# A minibinder against a histidine phosphatase family protein

The target is a histidine phosphatase family protein from Gammaproteobacteria.

Target sequence: MTDIWLVRHGEAAAAFDQDTDPPLSDLGREQATESAECLSRCVPDDARLLTSPKLRAIQTGEPFAALRKSALDIDRRFIELPSPGALTARKDWIQRVLKGRWSELPESVHDWQHDIVATIQAFQTPTVIFSHFLVINTVAAYMSGEDKVLQCLPANGSVHHLRVDEGSWQWVERGEMLQSV

Starting binder sequence: QTAVEKLRRLDVDPNAPPTEEVRRVVREILIEKLGMSEEEAAAWKPLKVVRMPDGGHIIVIANEAKGKERAIYVK

Predicted complex (target, then binder):
Amino acid sequence: MTDIWLVRHGEAAAAFDQDTDPPLSDLGREQATESAECLSRCVPDDARLLTSPKLRAIQTGEPFAALRKSALDIDRRFIELPSPGALTARKDWIQRVLKGRWSELPESVHDWQHDIVATIQAFQTPTVIFSHFLVINTVAAYMSGEDKVLQCLPANGSVHHLRVDEGSWQWVERGEMLQSV
Amino acid sequence: QTAVEKLRRLDVDPNAPPTEEVRRVVREILIEKLGMSEEEAAAWKPLKVVRMPDGGHIIVIANEAKGKERAIYVK
Repeated sequence: MTDIWLVRHGEAAAAFDQDTDPPLSDLGREQATESAECLSRCVPDDARLLTSPKLRAIQTGEPFAALRKSALDIDRRFIELPSPGALTARKDWIQRVLKGRWSELPESVHDWQHDIVATIQAFQTPTVIFSHFLVINTVAAYMSGEDKVLQCLPANGSVHHLRVDEGSWQWVERGEMLQSV
Repeated sequence: QTAVEKLRRLDVDPNAPPTEEVRRVVREILIEKLGMSEEEAAAWKPLKVVRMPDGGHIIVIANEAKGKERAIYVK
């Protein structure tokens, strides 16, 4: 039985079609502090702290890492869904992905999803993972068995607690979701 | 002058590889702040240094022999 906390990074200072690795905005830094407060209430002292290599994820994890007097281990398997190389194509591509189905996406996406699931399944210590919107949706799709890409709308800085026990995956508590108005 | 204070006085560019002077100061930080031996610190290569609005720095380091990467924050 292993407890996992998936954290969506705080708000980025620039759109992903303008910068490949933007830092957090002022609001994103506030959200990171709030995430750390949430994590400090439930995460055991022996938990591993993992992060995507993206600056916005690293920055989201740093307030909690500071409370723990610890470093963040970078695990590149928790990077956001790779997008096309041209910045101008990224926004249109991601919009198509969000409206579609996982089964219709390229094998490279399925490999990325498999690596996420296999890595989480293999953890034997409580683990916090500072990561991204579609990584959380990959986990949600794996647990639901549903094919739609968009399983949920995790808010920036939200903390999602799942428990893995011998291949059985269970949400203990879902984090804040974006408001649908 | 601590290694962290030395780092504050250097120009860092997060979009370029760390300069030799930045790499040398980062090694001092690993020893002073993280308690690494000189041998341990030499095994970790700084890949990226980012100055934060509060004057602190995020330092991304890699150890090729171990296949590991880490991020630390210093202020």

All structures and outcomes here are computed predictions, not measurements.

## Strand 3 and the surrounding positions

Relative to the starting design, tyrosine in place of the binder's Ile72 is predicted to disfavor complex formation. Isoleucine at this strand 3 position only grazes target Glu62 and Ala71, while tyrosine rests against target Ala71. That closer contact does not explain the decline. The starting design remains the reference, meaning the best design so far, from which each variant is made.

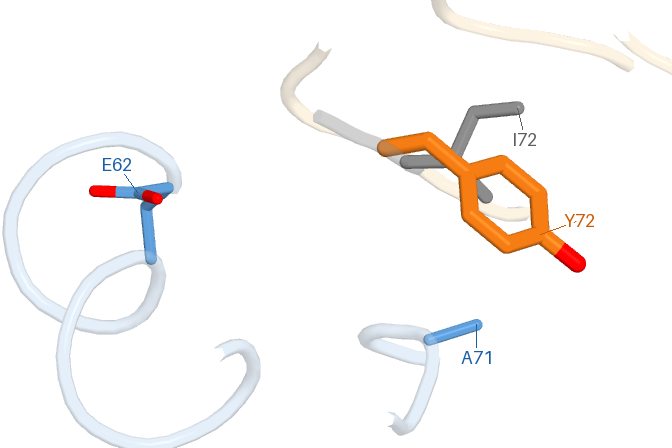
Tyrosine (orange) in place of binder Ile72 (gray), with target Glu62 and Ala71 in blue. These views use one predicted model apiece and draw its polar contacts as dashes; the discussion ignores those that don't recur across predictions.

With phenylalanine in place of Pro53 and glutamine in place of Glu69, the binder is expected to bind much more loosely. In the reference, loop residue Pro53 lies against target Arg29. Glu69, on strand 3, forms a salt bridge with target Arg76 and meets target Ile74 through packing and a backbone hydrogen bond. The variant cannot be placed reliably on the target and is dropped. Losing either proline's rigidity or glutamate's charge could be responsible.

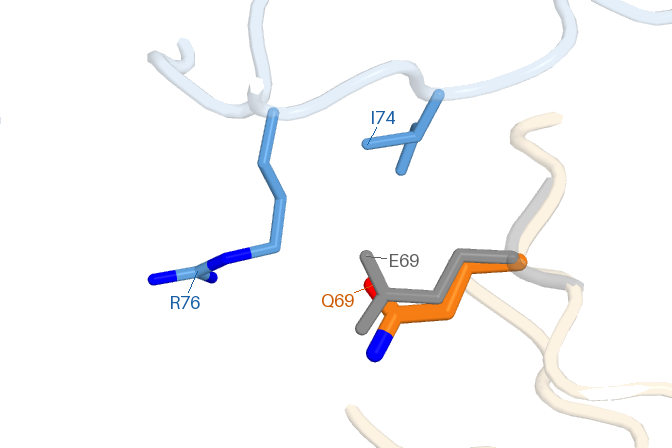
Glutamine in place of binder Glu69, with target Ile74 and Arg76.

For isoleucine in place of Pro53 with glutamate in place of Ile58, predicted binding is lower, and the reference stands. Binder Ile58, on strand 2, normally sits against the target's helical residues Ile58, Gln59 and Glu62. A carboxylate there could give up nonpolar packing and repel target Glu62. However, the variant's position is uncertain, and the loop replacement may also contribute.

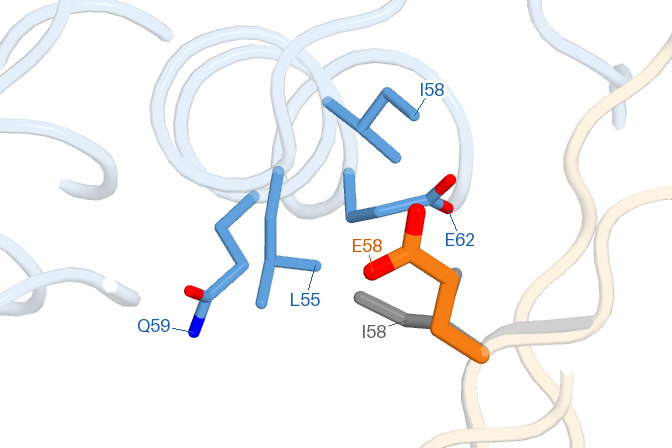
Glutamate in place of binder Ile58, laid onto the reference pose, with target Leu55, Ile58, Gln59 and Glu62.

With alanine in place of Val60 and lysine in place of Ala71, the variant's modelled grip is far looser than before. In the reference, binder Val60 on strand 2 touches target Ile74. Binder Ala71 on strand 3 fits against target Ile58 while its backbone hydrogen-bonds to that of target Leu72. No dependable complex emerges, and the pair is discarded. A long, charged lysine may crowd the paired strands, and shortening valine may leave a gap.

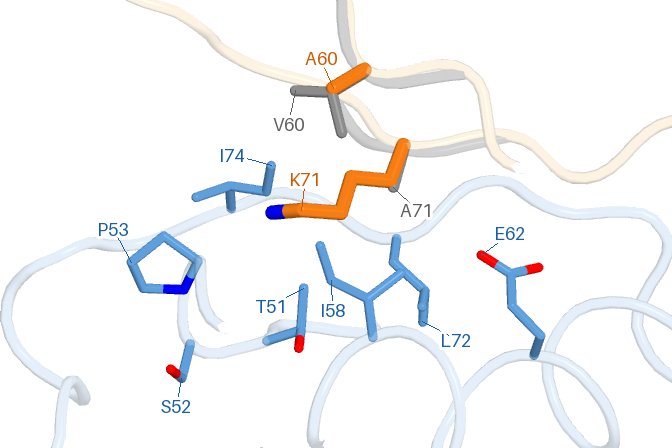
Lysine in place of binder Ala71 and alanine in place of Val60, laid onto the reference pose, with target residues including Ile58, Leu72 and Ile74.

When introduced together, threonine in place of Pro53 and aspartate in place of Ala71 severely impair predicted binding, so neither is kept. It is unclear how this variant would sit on the target. Aspartate would bring a charge to where alanine meets the nonpolar target Ile58, and threonine might loosen the loop beside target Arg29. Their effects cannot be separated.

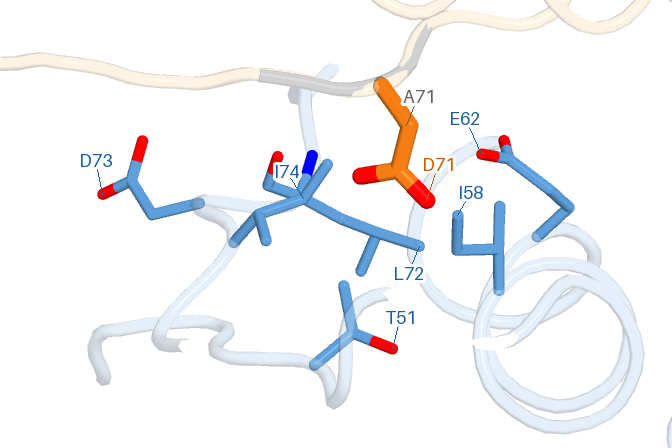
Aspartate in place of binder Ala71, laid onto the reference pose, with target residues including Ile58, Glu62 and Leu72.

## Across the binder's sheet

Relative to the reference, asparagine in place of Lys48 is predicted to strongly disfavor complex formation. This strand 1 lysine forms a salt bridge with Asp21 in a target loop, which the shorter, neutral asparagine cannot reproduce. The variant has no trustworthy bound structure, however, so the cause could be the missing bridge or an effect on the binder's own sheet. Lys48 stays.

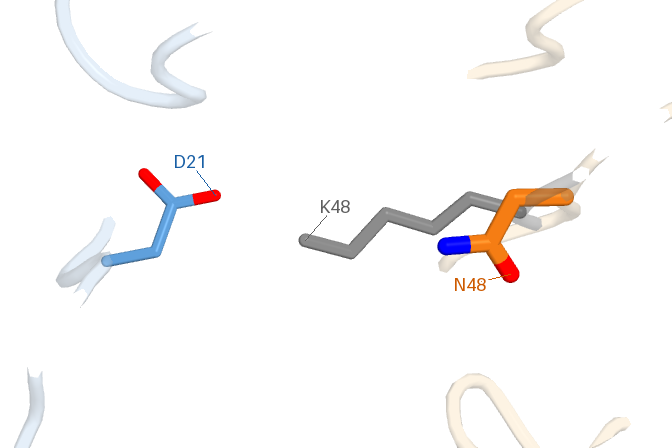
Asparagine in place of binder Lys48, with target Asp21.

With phenylalanine in place of Ile61, the binder is expected to bind tighter, and this variant becomes the reference. The strand 2 isoleucine has no consistent target contact, and phenylalanine only brushes target Ala71. Elsewhere, binder Leu34 comes to rest on target Ser70 and Ala71, while binder Lys48 loses its bridge to target Asp21 and binder Val50 leaves target Leu55. The larger ring may act indirectly, by shifting how the binder sits. The Lys48 bridge appears dispensable in this arrangement.

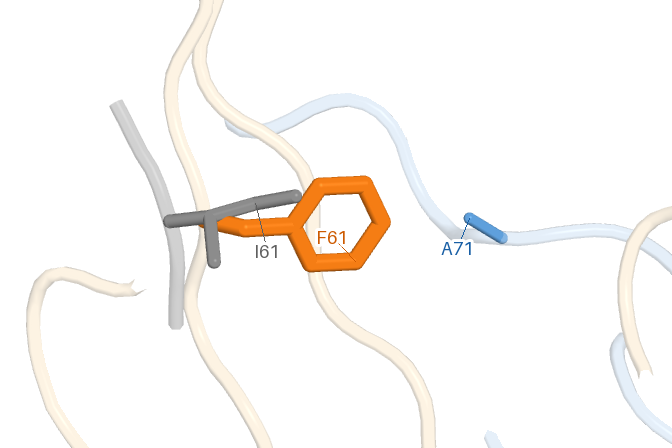
Phenylalanine in place of binder Ile61, with target Ala71.

For threonine in place of Glu69 with asparagine in place of Ile72, computed binding is much lower. Threonine keeps the backbone hydrogen bond and packing with target Ile74 but loses the salt bridge to target Arg76. Binder Asn72 gains contact with target Ala71, while binder Leu34 parts from target Ser70 and Ala71. Backbone pairing apparently cannot make up for these losses, though neither replacement can be blamed alone. The reference is unchanged.

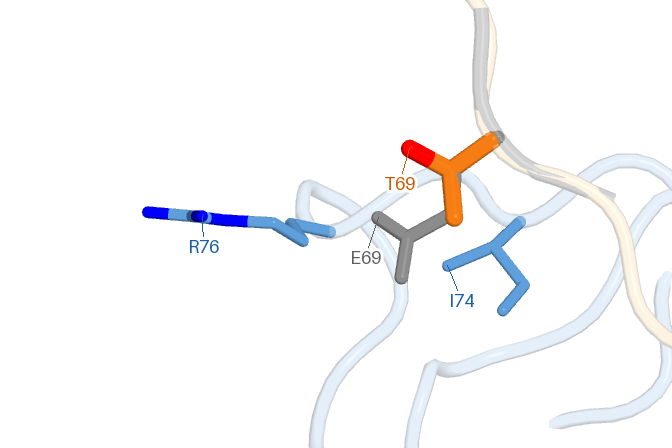
Threonine in place of binder Glu69, with target Ile74 and Arg76.

With glutamate in place of Lys33 and phenylalanine in place of Met52, the variant's predicted grip is tighter than before. On strand 1, methionine touches target Gln59, whereas phenylalanine also reaches target Leu55. Position 33, in binder helix 2, only skims target Lys69 with either side chain. Broader nonpolar packing may help, as may an acid near that lysine. Both replacements pass into the new reference.

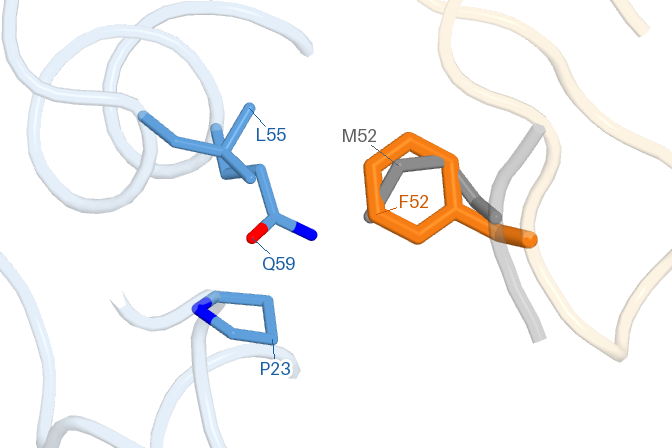
Phenylalanine in place of binder Met52, with target Pro23, Leu55 and Gln59.

When introduced into this binder, proline in place of Glu69 and phenylalanine in place of Arg70 greatly impair modelled binding. In the reference, Arg70 lies against target Ala71 and forms a salt bridge with target Asp73, next to the bridge from Glu69 to target Arg76. The variant finds no convincing placement and is set aside. It lacks both charges, and proline has no backbone amide hydrogen and fits strands poorly, so the pairing with the target plausibly suffers.

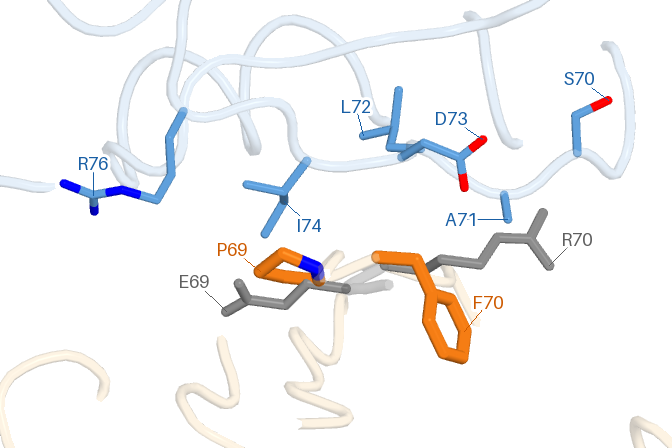
Proline in place of binder Glu69 and phenylalanine in place of Arg70, with target residues including Asp73, Ile74 and Arg76.

Relative to the reference, leucine in place of Ile58 with aspartate in place of Ala71 is predicted to disfavor complex formation sharply. Both original binder residues touch target Ile58, and binder Ile58 also meets target Gln59. The variant's contacts are too uncertain to read. Leucine changes shape but stays nonpolar, which makes a partly buried aspartate the likelier cause, although it is not tested alone. Neither is retained.

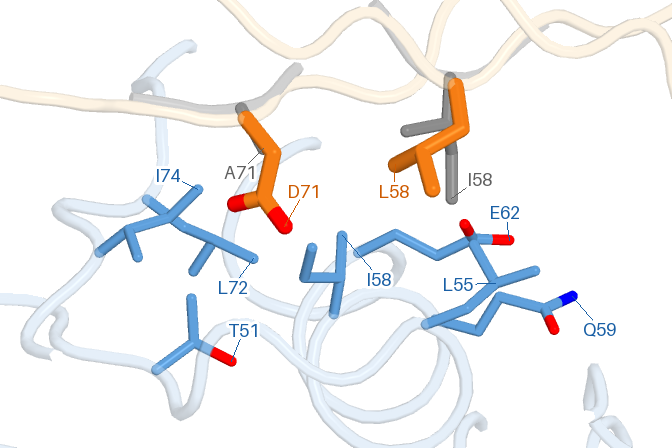
Aspartate in place of binder Ala71 and leucine in place of Ile58, laid onto the reference pose, with target residues including Ile58, Gln59 and Leu72.

## Position 52, the loops and the pairing strand

With glutamate in place of Phe52 and leucine in place of Lys66, the binder is expected to bind tighter. Glu52 trades the ring's packing for a salt bridge with target Arg29 and a hydrogen bond to target Gln59. Loop position 66 has no lasting target contact before or after. Binder Pro53 regains target Arg29 and binder Ile58 regains target Glu62, while binder Leu34 and Arg70 leave target Ala71 and binder Ala71 leaves target Ile58. The new polar contacts are a plausible source of the gain, but Leu66 may contribute indirectly. This variant becomes the reference.

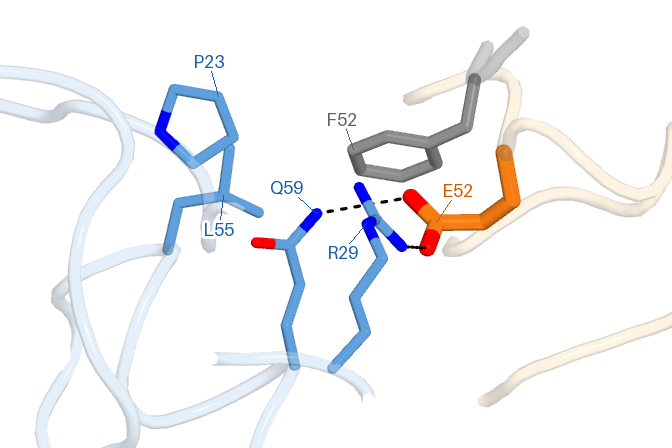
Glutamate in place of binder Phe52, with target Pro23, Arg29, Leu55 and Gln59.

For asparagine in place of Asp11, predicted binding is about steady. Neither side chain in this binder loop engages the target consistently, which probably explains why removing the charge matters little. The reference keeps Asp11.

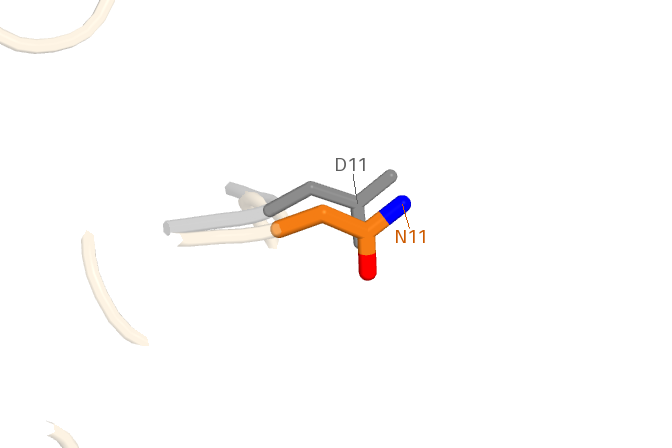
Asparagine in place of binder Asp11, with no target residue near enough to draw.

With glutamine in place of Glu52, the variant's computed grip is looser than before. Glutamine is similar in size and preserves the hydrogen bond to target Gln59, but the salt bridge with target Arg29 disappears. Because this is a single replacement, it suggests that the negative charge contributes something beyond hydrogen bonding. Glu52 is retained.

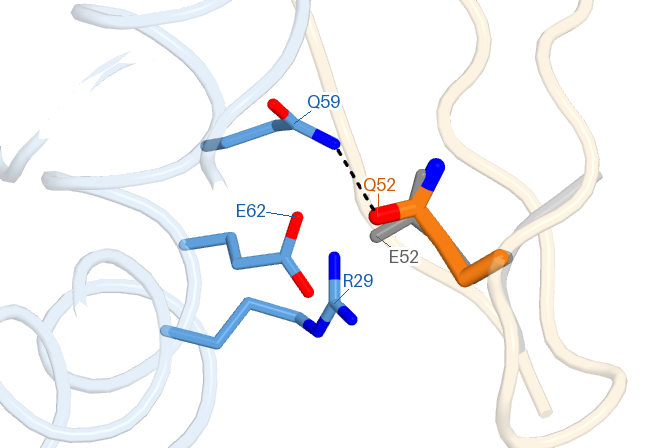
Glutamine in place of binder Glu52, with target Arg29, Gln59 and Glu62.

When introduced together, leucine in place of Glu69 and phenylalanine in place of Ala71 heavily impair predicted binding. No reliable bound arrangement is found, and the reference holds. Leucine cannot form a salt bridge with target Arg76, and a bulky ring at binder position 71 may push its backbone away from target Leu72. Either could account for the result.

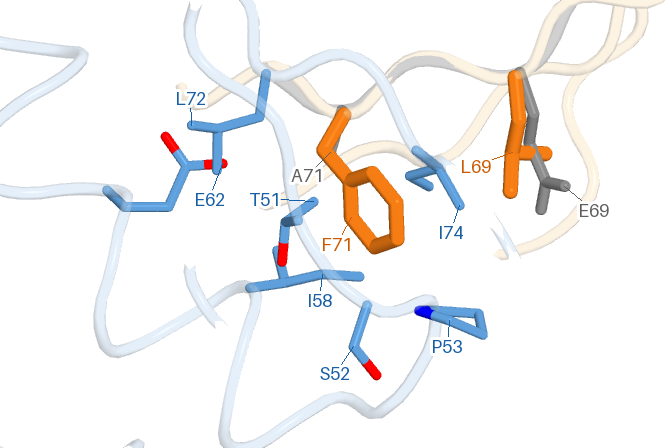
Phenylalanine in place of binder Ala71 and leucine in place of Glu69, laid onto the reference pose, with target residues including Ile58, Leu72 and Ile74.

With serine in place of Thr19, the binder is expected to bind much as before. The replacement removes a methyl group from a loop position that has no persistent target contact in either form, so a neutral result is reasonable. It is not carried forward.

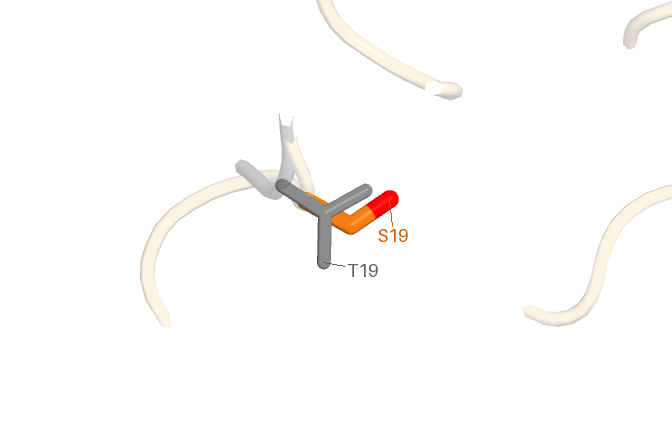
Serine in place of binder Thr19, with no target residue near enough to draw.

Relative to the reference, tyrosine in place of Ile72 with histidine in place of Tyr73 is predicted to leave complex formation essentially unaffected. Binder Tyr72 keeps isoleucine's contact with target Ala71 and adds target Ser70. His73 lies against target Glu62 as tyrosine does, and binder Ala71 again touches target Ile58. The added contacts bring no clear benefit, though opposing effects could be cancelling. The reference stays as it is.

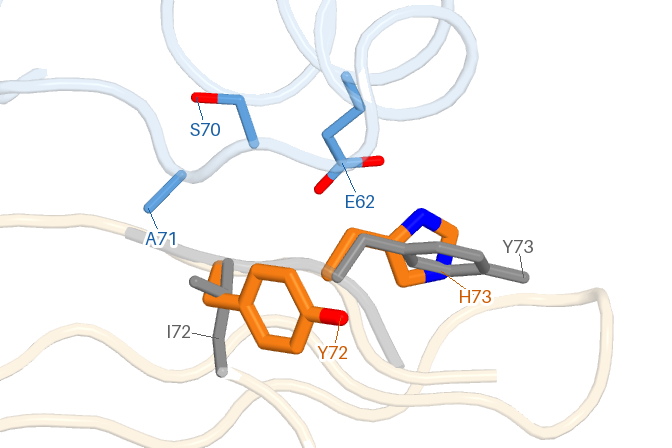
Tyrosine in place of binder Ile72 and histidine in place of Tyr73, with target Glu62, Ser70 and Ala71.

## The whole interface

The best design overall has glutamate in place of Lys33, glutamate in place of Met52, phenylalanine in place of Ile61 and leucine in place of Lys66. It is predicted to bind far better than the starting design, and its interface is modelled with confidence.

Final binder sequence: QTAVEKLRRLDVDPNAPPTEEVRRVVREILIEELGMSEEEAAAWKPLKVVREPDGGHIIVFANEALGKERAIYVK

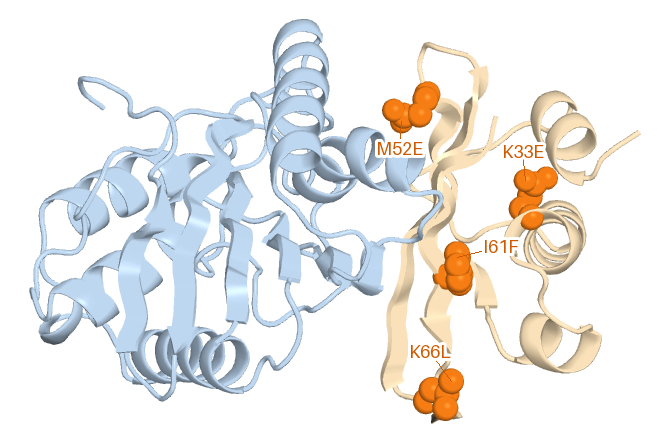
The final complex, with the target in pale blue, the binder in pale orange and the side chains that differ from the start as orange spheres.

The predictions favor a binder whose strand 3 pairs with the target's strand, through backbone hydrogen bonds from binder positions 69 and 71 to target Ile74 and Leu72. Complementary charges accompany this pairing: binder Glu69 faces target Arg76, and binder Arg70 faces target Asp73. Position 71 appears to suit a small side chain such as alanine.

Against the target's helices, the predictions favor glutamate at binder position 52, reaching target Arg29 and Gln59. Packing surrounds it in the final model, with binder Val50 back on target Leu55, Pro53 on target Arg29, and Ile58 on target Ile58, Gln59 and Glu62. A ring at binder position 73 also meets target Glu62. Single replacements support phenylalanine over isoleucine at 61 and lysine over asparagine at 48, although neither position is a main contact in the final complex.

The predictions argue against neutralizing binder Glu52, and show no gain from tyrosine at 72. They also caution against removing the charges at 69 and 70, putting bulk or charge at 71, placing an acid at 58 and replacing Pro53, though each of those warnings rests on variants with paired replacements.